User: What is the target, and where does the binder sit on it?

Advisor: It is a biotin/lipoyl-binding carrier protein from Actinomycetes, or possibly one domain of it. The site is mostly beta strand with adjoining loops, and it mixes hydrophobic side chains with several glutamates.

User: The binder is a 126-residue nanobody, numbered sequentially rather than by an antibody scheme.

Target sequence: MAEEVRAEIPANVLRIEVEVGQEVKAGQTLVLLESMKMEIPAVPEEPGRVARIAVAAGDVIQEGDLIAVLE

Starting nanobody: QVQLQESGGGLVQAGGSLRLSCAASGNISSLLLTGWYRQAPGKERELVASILSDDFTLYADSVKGRFTISRDNAKNTVYLQMNSLKPEDTAVYYCAAIQSRRRLLSPNLPGSYDYWGQGTQVTVSS

This is the structural model for those sequences.
């Protein structure tokens, strides 16, 4: 039961808030994004364990880019 | 089916402090984010602070270091502690909440909020 969290807009990655292997709850902040001077938390819709973090602080990402995978 | 009730507003002199409360009731178990907005006369509502279900917090630059948002889960209440108040903080303060599931939370967008309180007036005199 995997969940992919993807960028829905172009954004800068400000911070990574979790680590691979960490258990997370629905709505828990995984990555903090910035778009047009607005801070945008990226969160899972379901609880899970972080299997992959596909971004790093300082990255510029585009709509559709993978941010994280939860299992 | 969530109701938000603000309290704690009032008149205070510049440099003073106030604590606002936002009590939530109803089907509140899945709220993702609660935020405080303010609206001065003739201006648009603007985000002041927000707190996520995991206690992650975000602040407007104009209030960083002066305001603190916090939550008491036992009372289903979110607080805004406002210190070092300035006349430009004068506004109606609104509590708002996001419950709809989504993966990108947009606390700065008023249209992203599912519920709004009625507002509480804060007036800071010089």
């Amino acid at each position: 039961m995997a969940e992919e969290v993807r960028a829905e807009i172009p954004a800068n990655v400000l911070r990574i808030e979790v680590e691979v292997g960490q258990e997370v709850k629905a709505g828990q902040t995984l990555v903090l994004l910035e778009s047009m001077k607005m801070e945008i938390p990226a969160v899972p819709e379901e609880p899970g364990r972080v299997a992959r973090i596909a971004v790093a602080a300082g990255d510029v990402i585009q709509e559709g880019d993978l941010i994280a995978v939860l299992e | 089916q969530v109701q938000l009730q603000e309290s704690g507003g009032g008149l205070v002199q510049a440099g003073g402090s106030l604590r606002l409360s936002c009590a939530a009731s109803g089907n509140i178990s899945s709220l993702l984010l609660t935020g405080w907005y303010r609206q001065a006369p003739g201006k648009e509502r603007e985000l002041v602070a927000s707190i996520l279900s995991d206690d992650f917090t975000l602040y407007a630059d104009s209030v960083k270091g002066r305001f603190t948002i916090s939550r008491d889960n036992a009372k289903n209440t979110v607080y805004l502690q406002m210190n070092s108040l300035k006349p430009e903080d004068t506004a109606v303060y609104y509590c708002a909440a996001i419950q709809s599931r989504r993966r990108l939370l947009s606390p700065n967008l008023p249209g992203s909020y599912d519920y709004w309180g009625q507002g509480t007036q804060v007036t800071v005199s010089s």

How do they fit together?

Advisor: Every structure and effect discussed here is a prediction, with no binding measurements behind it. The nanobody's CDR3 runs along target residues M38 to E46, with backbone hydrogen bonds from R103 to target V43 and from L105 to target P41. In CDR2, D54 hydrogen bonds to target T29, while L52, F56 and L58 cover a patch around target L32 and P41. This design is our first reference, meaning the best so far, on which each mutant is built and against which it is judged.

User: What does L105->Y do in the nanobody's CDR3?

Advisor: It is predicted to weaken binding greatly. Besides its backbone bond, L105 rests its side chain against target P41 and V43. The tyrosine mutant has no reliable modelled placement, so its contacts are unknown. The larger ring may be hard to accommodate with the loop as it stands.

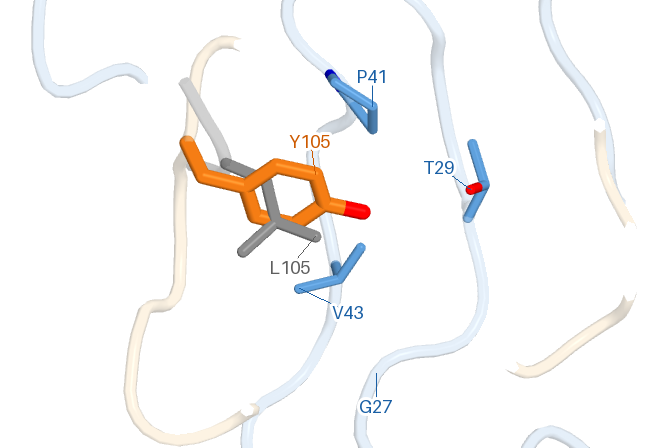
L105->Y near target P41 and V43, with the old side chain gray, the new one orange and target residues blue. Only one of the repeated predictions is pictured each time, with dashes for its possible hydrogen bonds; the discussion ignores those that don't recur across predictions.

User: How about L104->I together with L105->Q?

Advisor: Predicted affinity decreases sharply, and again the complex is too uncertain to read. In the reference, L104 lies against target E8, I40 and A42. Isoleucine branches closer to the backbone, and glutamine puts a polar group where L105 meets nonpolar surface. Either could be responsible.

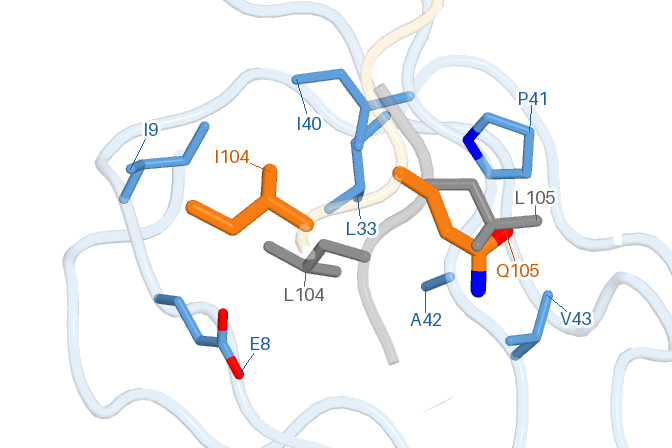
L104->I and L105->Q, overlaid on the reference pose near target E8, I40, P41, A42 and V43.

User: And L105->W with N108->V?

Advisor: The predicted effect is strongly negative. Tryptophan adds considerable bulk beside target P41, and valine replaces an amide that touches target M38. With no dependable arrangement to inspect, the two cannot be separated, and the starting design remains the reference.

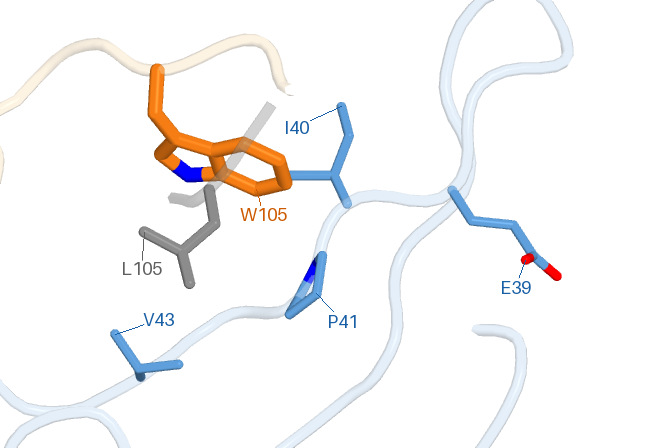
L105->W, overlaid on the reference pose near target I40, P41 and V43.

User: What happens with R101->I and S106->L, both in CDR3?

Advisor: Predicted affinity increases greatly. R101 gives up a salt bridge with target E46 and a hydrogen bond to the backbone of target E45, and isoleucine instead nestles against target A26 and E45. S106 has no steady contact, whereas leucine reaches target I40. Burying nonpolar surface plausibly outweighs polar bonds that compete with water, though neither substitution can take the credit alone. This pair becomes the reference.

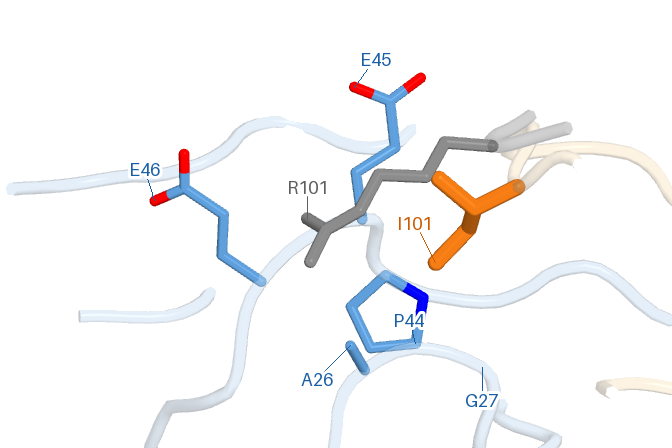
R101->I beside target A26, E45 and E46.

User: In CDR2, what about D54->E and L58->R?

Advisor: They are predicted to weaken binding severely, leaving no trustworthy model of the complex. In the reference, D54 touches target Q28 and hydrogen bonds to both the side chain and backbone of target T29, a geometry that longer glutamate might miss. L58 covers target L32, E39 and P41. Arginine could in principle pair with that glutamate, but would also bring charge onto a largely nonpolar patch.

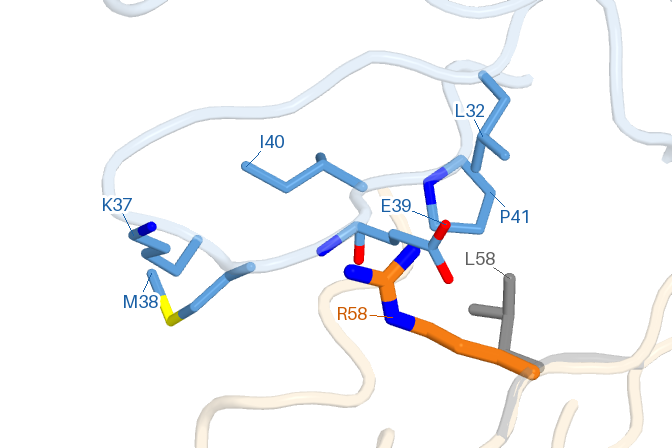
L58->R, overlaid on the reference pose near target L32, E39 and P41.

User: What does L104->F do by itself?

Advisor: The predicted effect is positive. Phenylalanine keeps the leucine's contacts with target E8, I40 and A42, and extends to target V5, R6, L33 and I67, while the nanobody's R103 lets go of V5. The ring appears to fill a hydrophobic hollow that leucine only partly occupies. F104 is carried into the reference.

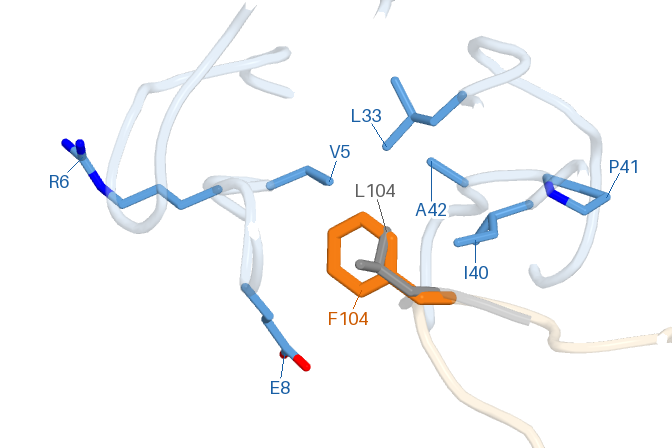
L104->F among target V5, R6, E8, L33, I40 and A42.

User: Next, D54->I, L105->W and N108->Q together?

Advisor: Predicted affinity falls steeply. I54 loses the hydrogen bonds to target T29 and shifts toward target K25 and G27, bonding to the G27 backbone. The nanobody's S53 and D55 take over at T29, but F56 leaves target E17 and T29, and L58 leaves target L32. W105 loses the backbone bond to target P41 and only grazes target I40, while Q108 stays against target M38. Both loops seem to be displaced from their seats.

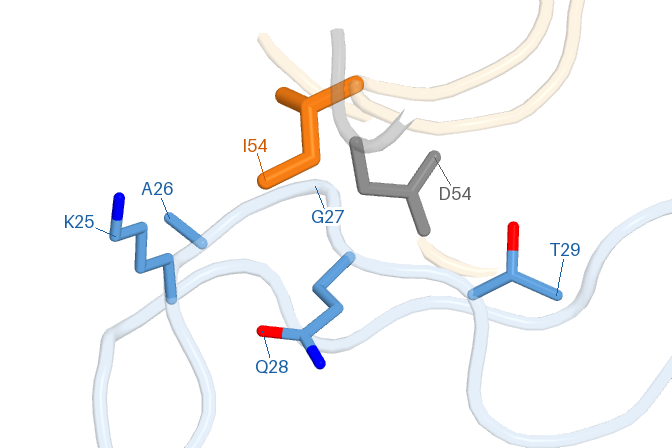
D54->I near target K25, G27, Q28 and T29.

User: What about L106->F with N108->Q?

Advisor: This combination is predicted to strengthen binding. F106 keeps the contact with target I40 and adds target I9. Q108 still lies against target M38 and now hydrogen bonds to the backbone of target E39, probably thanks to its extra length. In CDR1, the nanobody's L32 also comes to touch target G27. Both substitutions join the reference, with their shares unresolved.

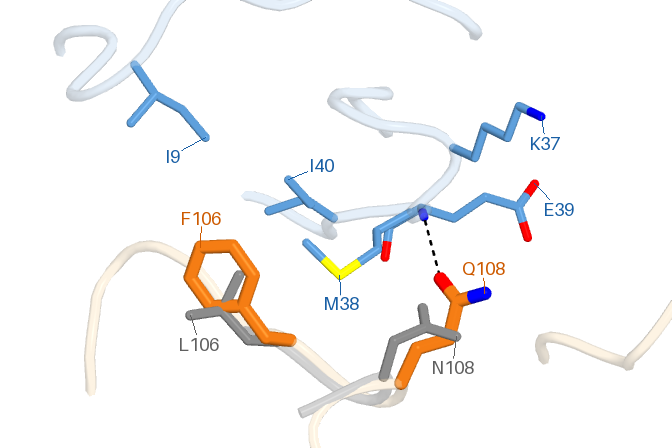
L106->F and N108->Q beside target I9, M38, E39 and I40.

User: How does the mutant with S53->D and F104->Y fare?

Advisor: Its predicted affinity decreases. S53 only brushes target G27, whereas aspartate forms a salt bridge with target K25. Y104 hydrogen bonds to the backbone of target R6 and E8 but loses the contact with target I67. The nanobody's R103 and F106 gain contacts, yet its L52 and L58 both come off target P41. New polar bonds apparently fail to repay the lost hydrophobic contact, so the reference stands.

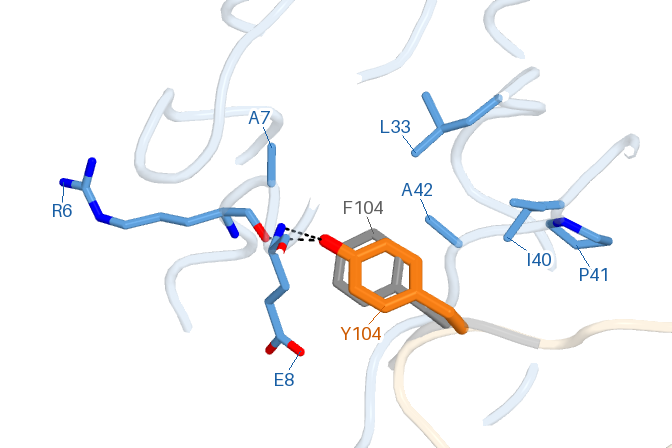
F104->Y among target R6, E8, L33, I40 and A42.

User: And the nanobody's L32->R with R102->G?

Advisor: Predicted affinity is essentially unchanged. R32 trades a contact with target G27 for a hydrogen bond to the backbone of target A26, and the nanobody's R103 regains target V5. Position 102 only skims target V43 and E45 as either arginine or glycine, suggesting that its side chain contributes little. Neither substitution is kept from this mutant.

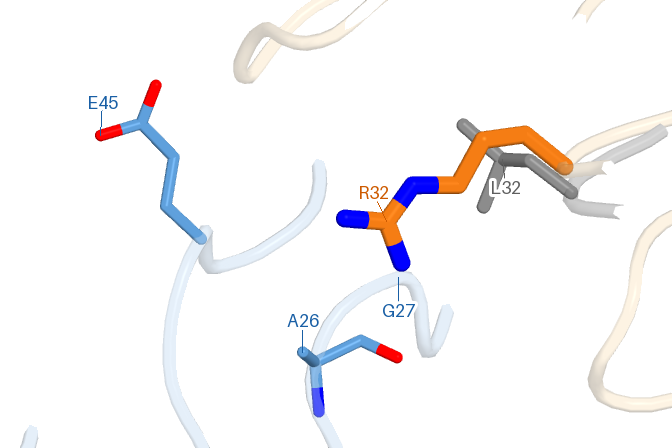
Nanobody L32->R near target A26, G27 and E45.

User: What if the nanobody's L32->R comes with T34->V and L105->Y?

Advisor: The predicted effect is positive, and this becomes the reference. R32 makes only glancing contact with target A26, and CDR1 position 34 has no steady target contact before or after. Y105 keeps the backbone bond to target P41, while its side chain moves from P41 to target V43.

These contacts do not clearly explain the gain. The same tyrosine is predicted to be very damaging in the starting design, so its effect probably depends on its surroundings, which now include I101, F104, F106 and Q108 as well as the CDR1 changes.

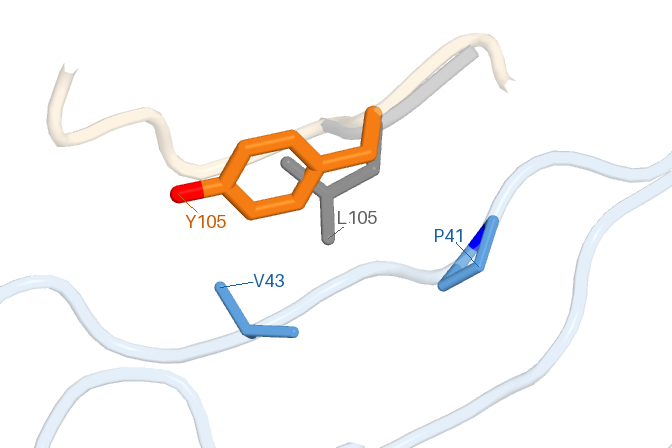
L105->Y beside target P41 and V43.

User: What comes of L58->S, F104->L and Y105->F?

Advisor: They are predicted to weaken binding greatly. S58 hydrogen bonds to target E39 but abandons target L32 and P41. L104 withdraws from target V5, R6, L33 and I67, undoing a substitution that is favorable on its own. F105 keeps the backbone bond and touches target P41 and V43, while the nanobody's Q108 loses its bond to target E39. The smaller side chains at 58 and 104 are the likeliest causes.

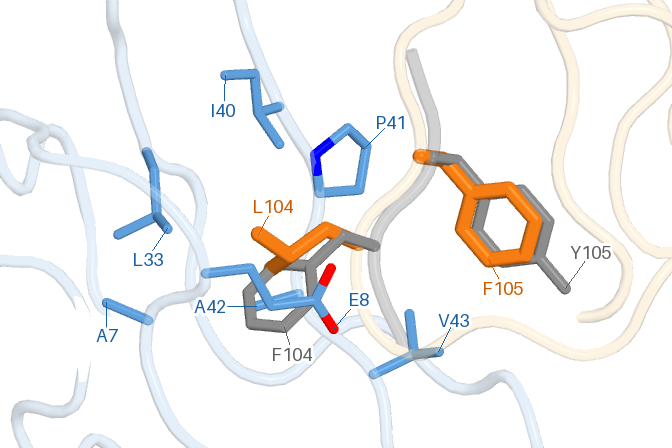
F104->L and Y105->F near target E8, L33, I40, P41, A42 and V43.

User: What about reversing a charge with R103->E?

Advisor: The predicted effect is neutral. R103 forms salt bridges with target E3 and E45, and glutamate replaces them with like charges close to target E3, E8 and E45. However, it keeps the backbone bond to target V43 and lies against target V5 and E45. The backbone pairing may matter more here than charge, perhaps because water screens these groups. The reference retains arginine.

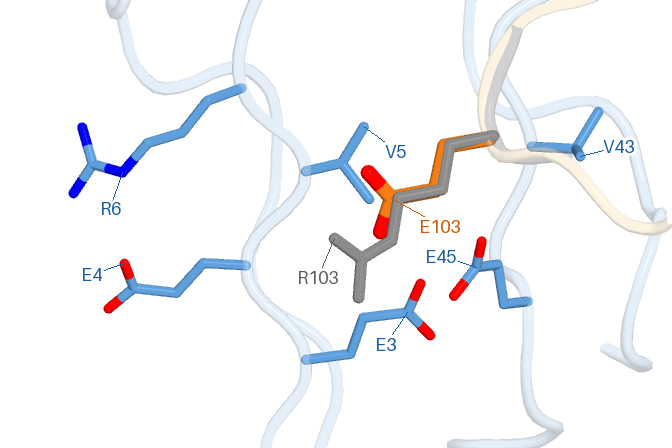
R103->E near target E3, V5, V43 and E45.

User: How do F104->M and F106->L compare with the reference?

Advisor: Predicted affinity decreases. Methionine keeps target E8, L33, I40 and A42 and picks up target A7 and I9, but loses target V5, R6 and I67. Position 106 touches target I40 with either side chain. A flexible chain may fill the hollow less well than a flat ring, although the smaller residue at 106 could also contribute.

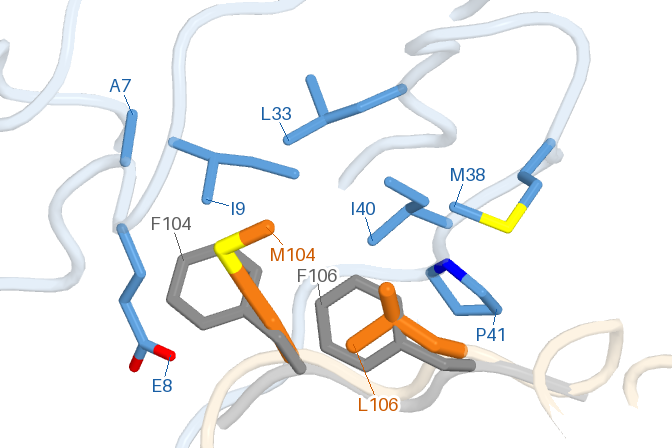
F104->M and F106->L near target A7, E8, I9, L33 and I40.

User: And D54->Q, F56->L and F106->V?

Advisor: The predicted effect is heavily negative, and the mutant cannot be placed on the target with any certainty. It alters the aspartate that bonds to target T29, shrinks the ring spanning target E17, T29 and L32, and shortens the side chain reaching target I40. Any of these could loosen the fit.

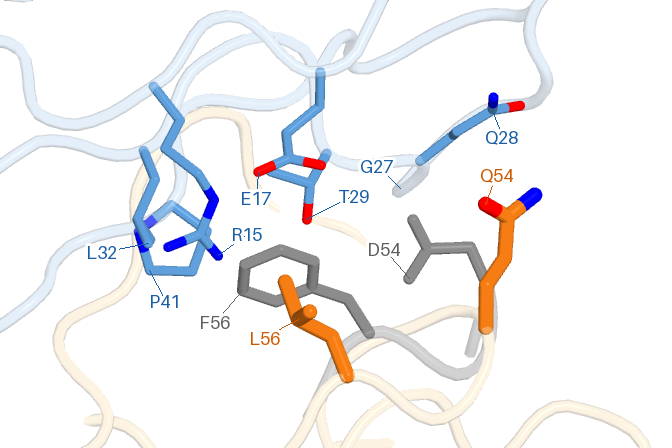
D54->Q and F56->L, overlaid on the reference pose near target E17, Q28, T29 and L32.

User: What does Q108->S do alone?

Advisor: Predicted affinity stays about level, and glutamine is retained. Serine loses the hydrogen bond to the backbone of target E39 and has only faint contact with target M38. That bond therefore seems dispensable, hinting that F106 matters more in the earlier gain from L106->F and N108->Q.

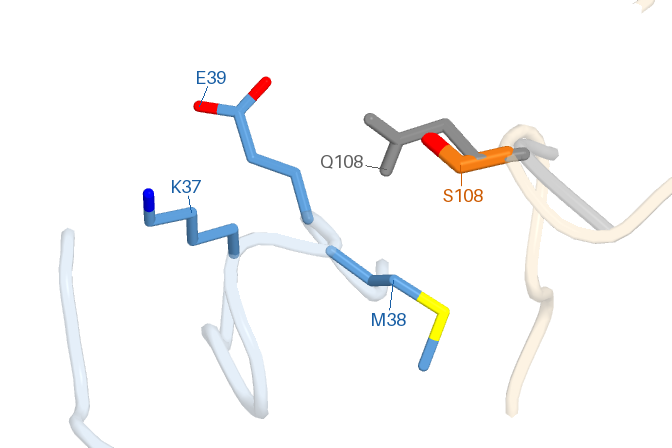
Q108->S near target K37, M38 and E39.

User: What about R103->Y with Q108->K?

Advisor: Together they are predicted to weaken binding substantially. Y103 exchanges the salt bridges for a hydrogen bond to target E3, touches target V5, P44 and E45, and keeps the backbone bond to target V43. K108 stays on target M38 but bonds to the backbone of target K37 instead of E39, and the nanobody's F104 gains target A7. The contacts do not account for so large a drop. Both positions tolerate another substitution, so the cost may lie in tyrosine's bulk or in placing lysine near target K37.

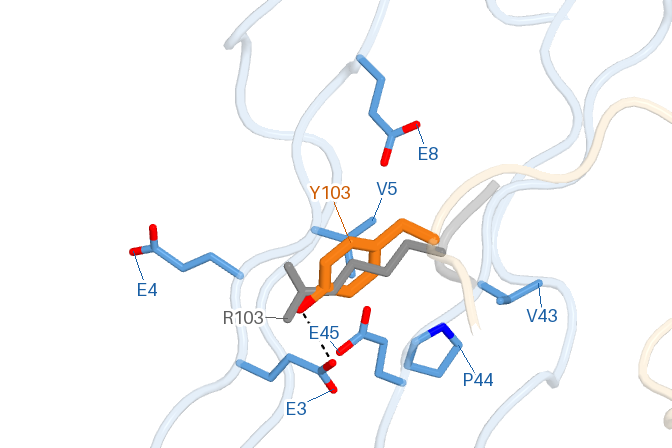
R103->Y near target E3, V5, V43, P44 and E45.

User: Which design is best overall?

Advisor: It is the reference carrying L32->R, T34->V, R101->I, L104->F, L105->Y, S106->F and N108->Q. Its modelled interface is confident, and its predicted affinity is far above that of the start.

Final nanobody: QVQLQESGGGLVQAGGSLRLSCAASGNISSLRLVGWYRQAPGKERELVASILSDDFTLYADSVKGRFTISRDNAKNTVYLQMNSLKPEDTAVYYCAAIQSIRRFYFPQLPGSYDYWGQGTQVTVSS

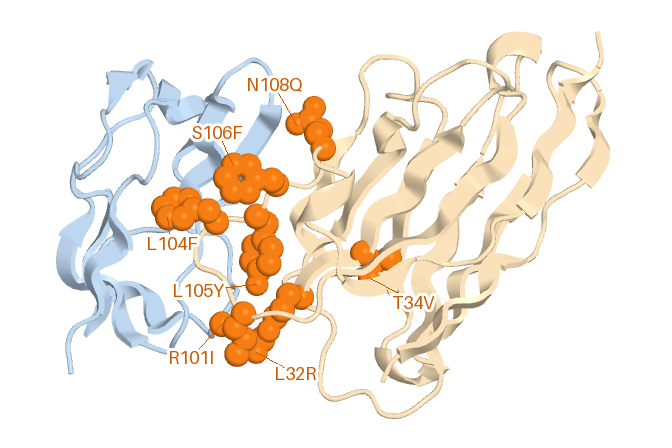
The final complex, with the target pale blue, the nanobody pale orange and side chains that differ from the start as orange spheres.

User: So what does this target want from a binder?

Advisor: The predictions favor a hydrophobic CDR3 held by backbone bonds to target P41 and V43. The clearest preference is phenylalanine at nanobody position 104, in the hollow around target V5, L33, I40 and I67. Isoleucine at 101 and a large nonpolar residue at 106, against target I40, are favored as a pair. Tyrosine suits 105 only in the later setting. In CDR2, they favor keeping D54 for target T29, and F56 and L58 over the patch around target L32, though that evidence comes from combined substitutions.

Nanobody positions 102, 103 and 108 appear more forgiving, but Y103 with K108 is disfavored. The predictions also argue against tryptophan at 105, shrinking the side chains at 58 and 104, and giving up hydrophobic contact for an extra hydrogen bond or salt bridge.